# Designing a minibinder against Nmul_A1044

The target is the nucleotide-binding protein Nmul_A1044 from Nitrosospira multiformis.

Target sequence: MPSFDIVSEVDKQEVRNAIDQVNKEVGTRFDFKGSDARVEQADYTLTVFADDEFKLDQVFDILTTKLAKRNVDVRSLDKGQVEKISGNKVKQLVTVKTGVESELAKKIIRLIKDSKLKVQGSIQGETVRVSGAKRDTLQEAIQLVKKSVTDFPLQFQNFRD

Starting binder sequence: QNLNPRQRADAEDLFERALVGMRNLKGLPEGLPGERERVREFIRTDPVFRAWYERKMAEIRAQ

Structure prediction before any mutation:
């Protein structure tokens, strides 16, 4: 039976490469000279540091630019609260979310069910599998999901006949 | 547009954070006379700082 998977994947090495580019730019720009501005990475958790919130947001804007250039969709980013640290400096956690979490997966399945398309969806760990008799109907399901889920990146892959 | 009480409190907090940002950019000590008027003027006249401040205000208004 024809099928495909709905996933949300982020390449950790591309995130690393983007962070390296951010730190290189911040480390060489004159307007950051002498500042503690930088980004640190632990897996999919990023920590942005700056000397104040204005500079923090500038570093974040650089980060989103470098991530986008490396095909990391910035809709995967979840910003934490700004935390004060010593000397009125600030930090902020930024999580790179991956996978289709349970609530989004349920929303996708409900969306497909309500559409009356002759396809069925099932939760497979951090993915949603969509199957049906006709390839054209699977393509309609893809377009429906793309139109309805606009705030988080999805990839459609593992097509089978 | 009118702010509700929570939005007004958030806007006041944002203004205080803007003071910190301006002081850092200009190398100014905390508590100089007229600093509040100075940051208002900076927001009006510095395009980069204004864009940042207006973006933060737009987030507050969208709550």
């Amino acid at each position: 039976m024809p099928s495909f998977d709905i996933v949300s994947e982020v390449d950790k090495q591309e995130v690393r490469n983007a962070i390296d580019q951010v730190n290189k730019e911040v480390g060489t720009r004159f307007d950051f000279k002498g500042s503690d501005a930088r980004v640190e990475q632990a897996d999919y958790t990023l920590t942005v540091f700056a000397d104040d919130e204005f500079k923090l947001d500038q570093v974040f804007d650089i980060l989103t630019t470098k991530l986008a250039k490396r095909n990391v969709d910035v809709r995967s980013l979840d910003k934490g609260q700004v935390e004060k640290i010593s000397g009125n400096k600030v930090k902020q956690l930024v999580t790179v979310k991956t996978g289709v979490e349970s609530e989004l997966a349920k929303k996708i399945i409900r969306l497909i069910k309500d559409s009356k398309l002759k396809v069925q969806g099932s939760i497979q760990g951090e993915t949603v599998r969509v199957s049906g008799a006709k390839r054209d109907t699977l393509q309609e399901a893809i377009q429906l999901v793309k139109k309805s889920v606009t705030d988080f990146p999805l990839q459609f892959q593992n097509f089978r006949d | 547009q009118n702010l509700n009480p929570r939005q007004r409190a958030d806007a006041e907090d944002l203004f205080e954070r803007a003071l910190v940002g301006m002081r850092n950019l200009k190398g100014l000590p905390e508590g100089l006379p007229g600093e509040r008027e100075r940051v208002r003027e900076f927001i009006r006249t510095d395009p980069v700082f204004r864009a940042w401040y207006e973006r933060k205000m737009a987030e507050i208004r969208a709550q």

All structures and outcomes here are computed, with each verdict resting on a model's assessment of the interface rather than on an experiment.

Design 1. What does L25I do to the starting binder, our first reference? Leu25, in the binder's first helix, rests against the target's Phe54. Prediction: the design ranks better and becomes the reference. Ile25 keeps the contact with Phe54. Isoleucine is similarly hydrophobic but branches closer to the backbone, which may fit the ring more snugly, though the contacts alone do not explain the gain.

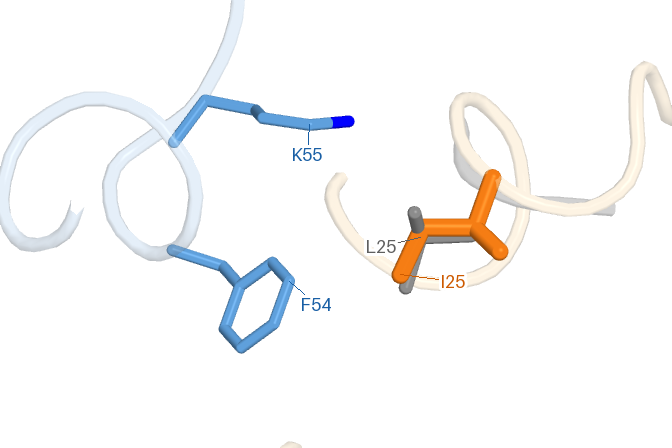
L25I near target Phe54 and Lys55, with the old side chain in gray, the new one in orange and target residues in blue. Dashes in these pictures mark polar contacts in a single prediction; only those that persist from model to model count as bonds in the text.

Design 2. How does G21K fare? The binder's Gly21, also in the first helix, only grazes the target's Asp52. Prediction: the effect is strongly negative, and the reference stands. The model cannot place this binder with confidence. A positive charge might seem a natural partner for aspartate, but there is probably too little room for lysine where glycine sat.

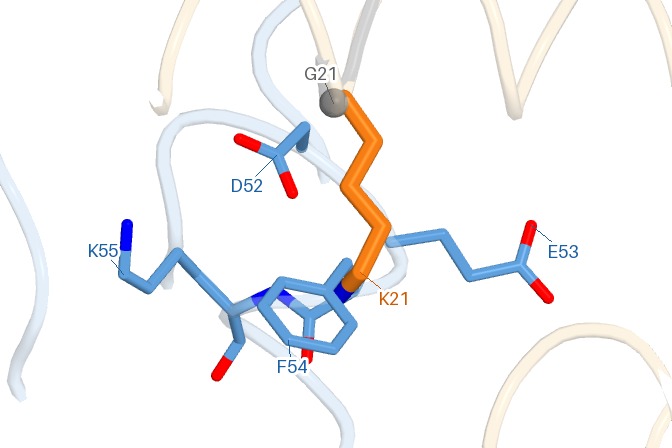
G21K laid onto the reference pose, with target Asp52, Glu53, Phe54 and Lys55.

Design 3. What about G21R, which replaces the same glycine beside the target's Asp52 with arginine? Prediction: this is a far poorer predicted binder, so Gly21 stays. No reliable arrangement of the complex emerges. Arginine offers more ways to hydrogen bond than lysine, but it is also long, and crowding is again the likely problem.

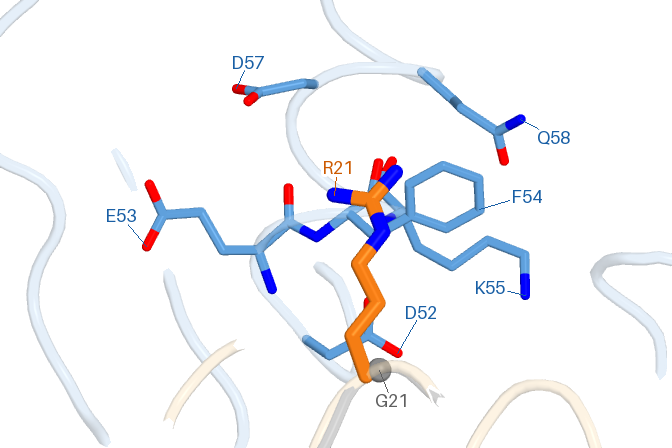
G21R overlaid on the reference pose, among target residues including Asp52, Phe54, Asp57 and Gln58.

Design 4. What follows from V20Y? Val20, in the binder's first helix, lightly brushes the target's Asp51, Asp52 and Asn88. Prediction: the change is very harmful in the model and is dropped. The binder's position becomes uncertain, so no new contacts can be trusted. Tyrosine's ring may be too large for the space beside this target loop and strand.

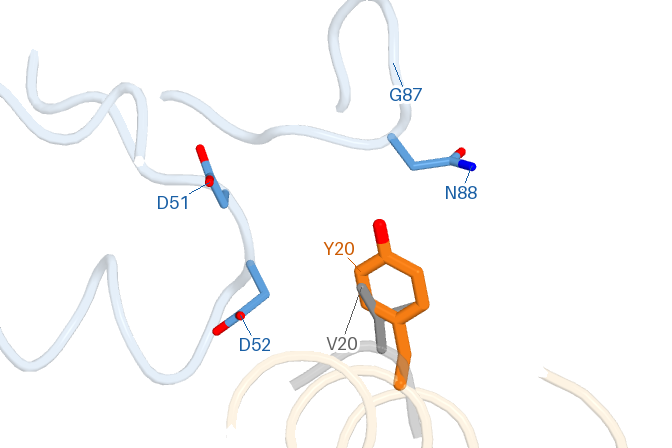
V20Y beside target Asp51, Asp52, Gly87 and Asn88.

Design 5. What happens with R17L? Arg17, in the binder's first helix, lies against the target's Glu53 and forms a salt bridge with it. Prediction: the design ranks far worse, and Arg17 is retained. Leu17 still touches Glu53 but cannot pair with its charge, and the salt bridge from the binder's Lys56 to Glu53 disappears too. This glutamate appears to need positive partners, beyond simple contact.

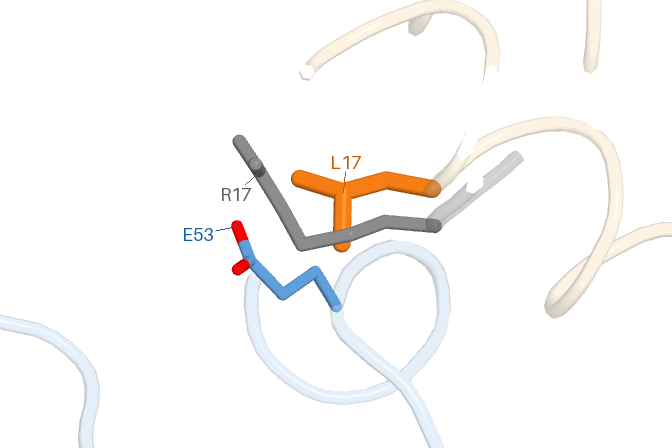
R17L next to target Glu53.

Design 6. How does the binder respond to F49L? Its Phe49, in the third helix, packs against the target's Phe54. Prediction: the result is much worse than the reference, which is kept. The model finds no convincing way to dock the variant. Leucine is hydrophobic but smaller and lacks a flat ring, suggesting that shape or aromatic character matters here.

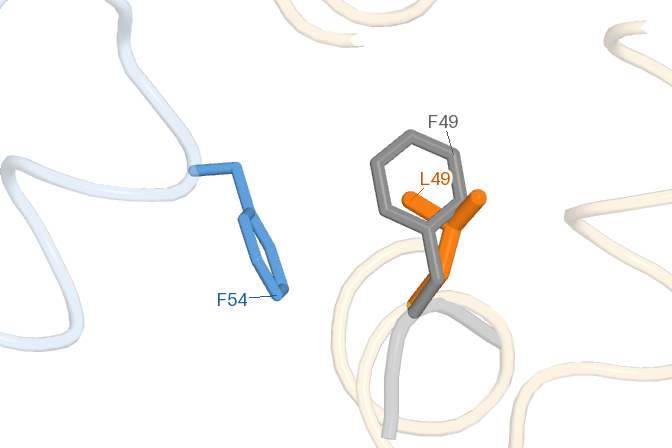
F49L superimposed on the reference pose, with target Phe54.

Design 7. Does V20T make a difference? It puts a hydroxyl in place of a methyl on the binder's Val20, which skims the target's Asp51, Asp52 and Asn88. Prediction: the effect is negative, and valine stays. Thr20 keeps only a faint contact with Asp52. Since threonine is close to valine in size, added polarity or weaker packing may be the cost. Together with the tyrosine result, this points to a compact, nonpolar side chain.

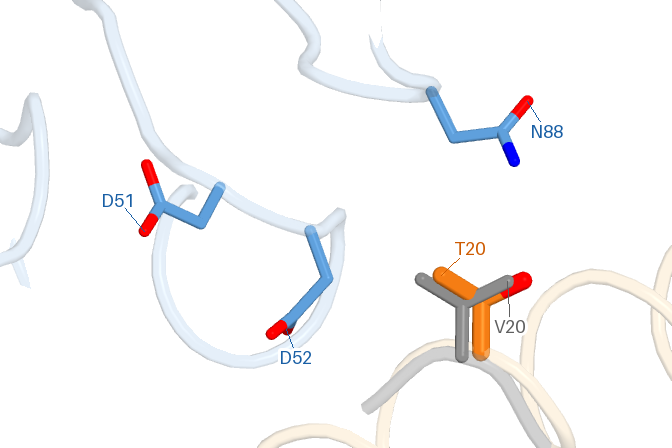
V20T with target Asp51, Asp52 and Asn88.

Design 8. What does the pair N24A/I25V do? The binder's Asn24 hydrogen bonds to the target's Asp52 and the backbone of Asp51, while Ile25 sits against target Phe54. Prediction: the pair ranks far worse, and neither change is kept. The complex has no dependable modelled structure. Alanine's side chain cannot make those hydrogen bonds, and valine offers less surface for packing. Either loss, or both, could be responsible.

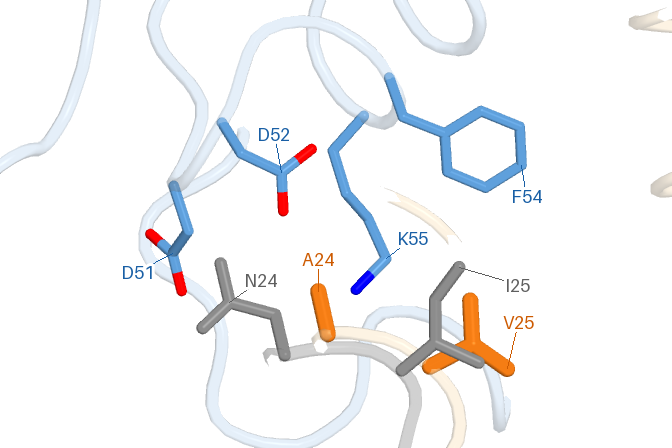
N24A/I25V near target Asp51, Asp52, Phe54 and Lys55.

Design 9. Where does F49M land? Flexible methionine replaces the binder's Phe49, whose ring meets the target's Phe54. Prediction: it makes a much poorer predicted binder and is set aside. As with leucine, the model cannot settle on a placement. Two different hydrophobic substitutes have now fallen short, strengthening the inference that the ring itself matters.

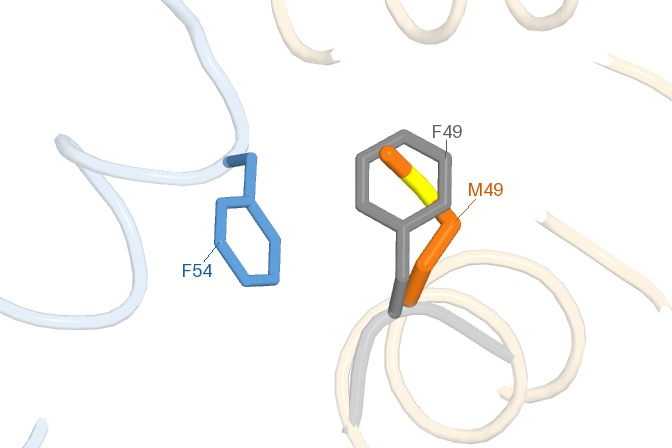
F49M placed on the reference pose, beside target Phe54.

Design 10. What comes of G21I/I25M? In the reference, the binder's Gly21 just reaches target Asp52, and Ile25 leans on target Phe54. Prediction: the combined effect is strongly negative, leaving the reference unchanged. Ile21 packs against Asp52 and Phe54, and Met25 still contacts Phe54. However, the binder's Asn24 loses its hydrogen bonds to target Asp51 and Asp52, and its Lys56 loses the salt bridge to target Glu53. Extra bulk may push these polar partners out of alignment, though neither change can be blamed alone.

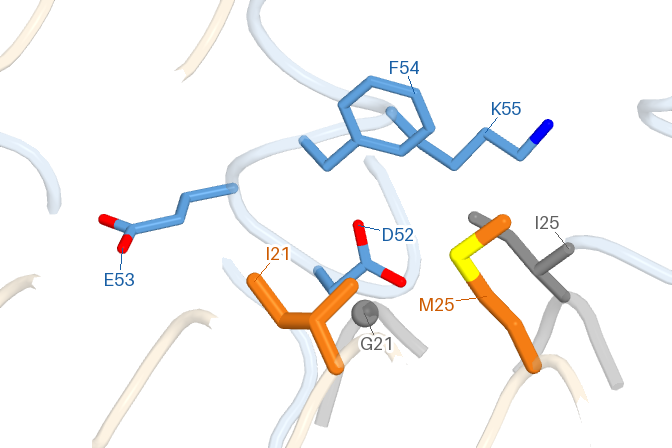
G21I/I25M with target Asp52, Glu53, Phe54 and Lys55.

Design 11. How does N24H/W52Y compare? The binder's Asn24 hydrogen bonds to the target's Asp51 backbone and Asp52. Its Trp52, in the third helix, lies across target Glu53, Phe54 and Asp57 and hydrogen bonds to the last of these. Prediction: the design ranks far worse and is discarded. Its docking is too uncertain to interpret. Both replacements can form hydrogen bonds, but probably with different geometry, and tyrosine covers less surface than tryptophan. Their separate effects are unknown.

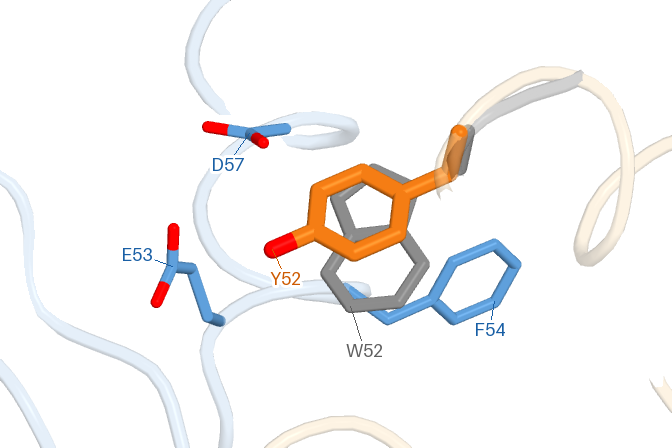
W52Y laid over the reference pose, with target Glu53, Phe54 and Asp57.

Design 12. What is the effect of G21A/V39A? The binder's Gly21 has only a glancing contact with target Asp52, and Val39, in its second helix, has no consistent contact with the target. Prediction: the effect is positive, and this design becomes the reference. Ala21 now packs against Asp52, while Ala39 still has no steady partner on the target. A methyl group may fill a gap too tight for larger side chains, but neither change is tested alone, so the credit belongs to the pair.

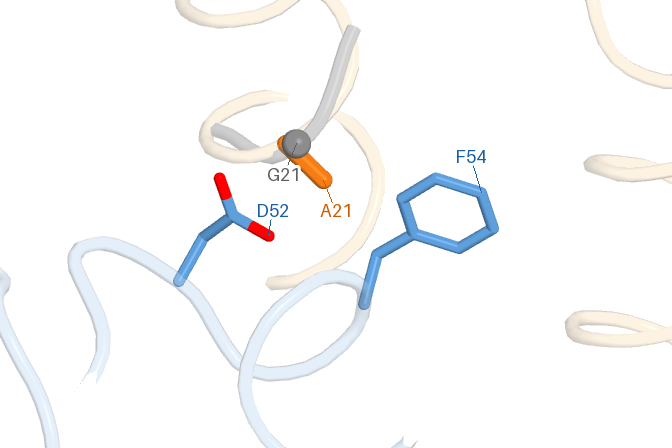
G21A beside target Asp52 and Phe54.

Design 13. What does V48A/K56L do in the binder's third helix? Val48 contacts the target's Phe54, while Lys56 rests on target Glu53 and forms salt bridges with it and Asp57. Prediction: the pair is expected to be very harmful and is not carried forward. The model loses confidence in how the proteins meet. Trimming a hydrophobic contact and removing a positive charge could each contribute.

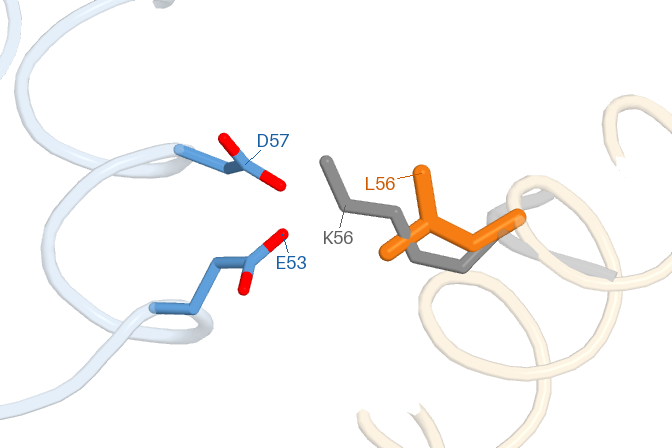
K56L mapped onto the reference pose, with target Glu53 and Asp57.

Design 14. How does Q1P/N2P turn out? Gln1 and Asn2 lie in the binder's opening loop, with no lasting target contact. Prediction: the design ranks about level with the reference, which stays in place. Neither proline engages the target. Proline restricts the backbone, but a loop at the end of the chain can probably absorb that.

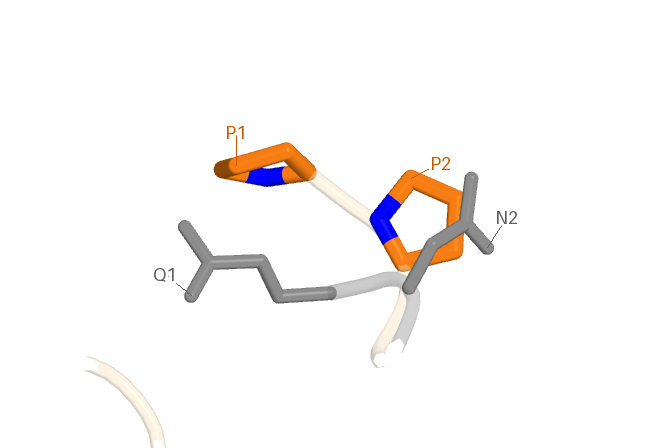
Q1P/N2P, with no target residue close enough to draw.

Design 15. What happens with M22F? Met22 sits in the binder's first helix and makes no sustained contact with the target. Prediction: this is a better predicted binder, and it takes over as the reference. Phe22 makes no such contact either, so the interface contacts do not explain the gain. One possibility is that the ring steadies the binder's own fold.

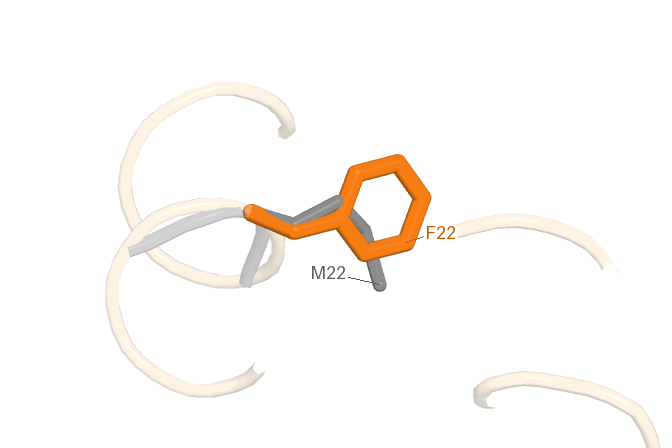
M22F, with no target residue near enough to be shown.

Design 16. What does N2P do on its own? It replaces the binder's Asn2, a loop residue without a regular partner on the target. Prediction: the change is computed to be harmless but brings no clear benefit, and it is not adopted. Pro2 gains no stable target contact, consistent with this end of the chain contributing little to the interface.

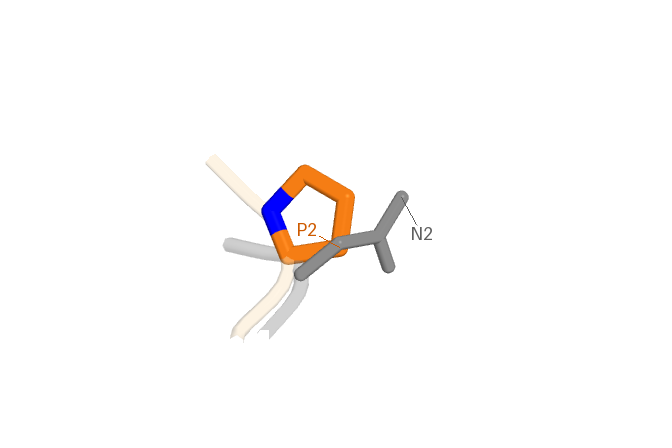
N2P, with no target residue within drawing range.

Design 17. How does A21Y fare? The binder's Ala21 is nestled against the target's Asp52. Prediction: the design ranks far worse, so alanine remains. The model gives no trustworthy placement for the variant. Tyrosine probably overfills the site, a reading that also fits lysine, arginine and the design containing isoleucine here.

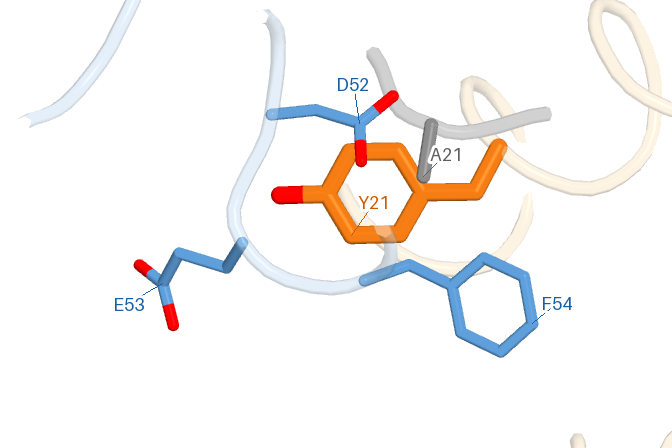
A21Y set onto the reference pose, with target Asp52, Glu53 and Phe54.

The best design overall is design 15, which carries G21A/M22F/L25I/V39A. It ranks far better than the starting binder, and its interface is predicted with confidence.

Final binder sequence: QNLNPRQRADAEDLFERALVAFRNIKGLPEGLPGERERAREFIRTDPVFRAWYERKMAEIRAQ

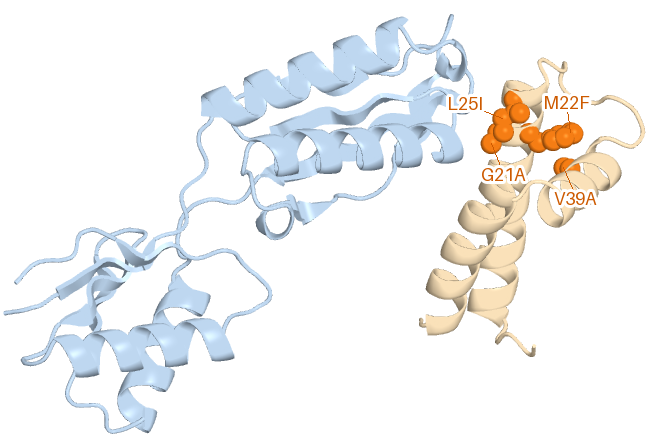
The whole final complex, with the target in pale blue, the binder in pale orange and the side chains changed by G21A/M22F/L25I/V39A as orange spheres.

What does this target want from a binder? The predictions favor hydrophobic packing around the target's Phe54, combined with polar partners for the acidic residues nearby. The binder's Ile25, Val48, Phe49 and Trp52 supply the packing. Isoleucine is preferred to leucine at position 25, and phenylalanine is strongly preferred to leucine or methionine at 49.

On the polar side, the favored binders keep positive charges at Arg17, facing target Glu53, and Lys56, facing target Glu53 and Asp57. They also keep hydrogen bonds from Asn24 to the target's Asp51 backbone and Asp52, and from Trp52 to target Asp57. The evidence for Arg17 comes from a single change, whereas Asn24, Val48, Trp52 and Lys56 are altered only in pairs, leaving their individual importance less certain.

Near the target's acidic loop, the predictions favor small side chains: valine at binder position 20 and alanine at 21, the latter arriving together with Ala39. Away from the direct contacts, they favor the binder's Phe22 and are indifferent to prolines at the start of the chain. They argue against bulky residues at 21, even positively charged ones, against tyrosine or threonine at 20, and against giving up salt bridges or hydrogen bonds for extra hydrophobic contact.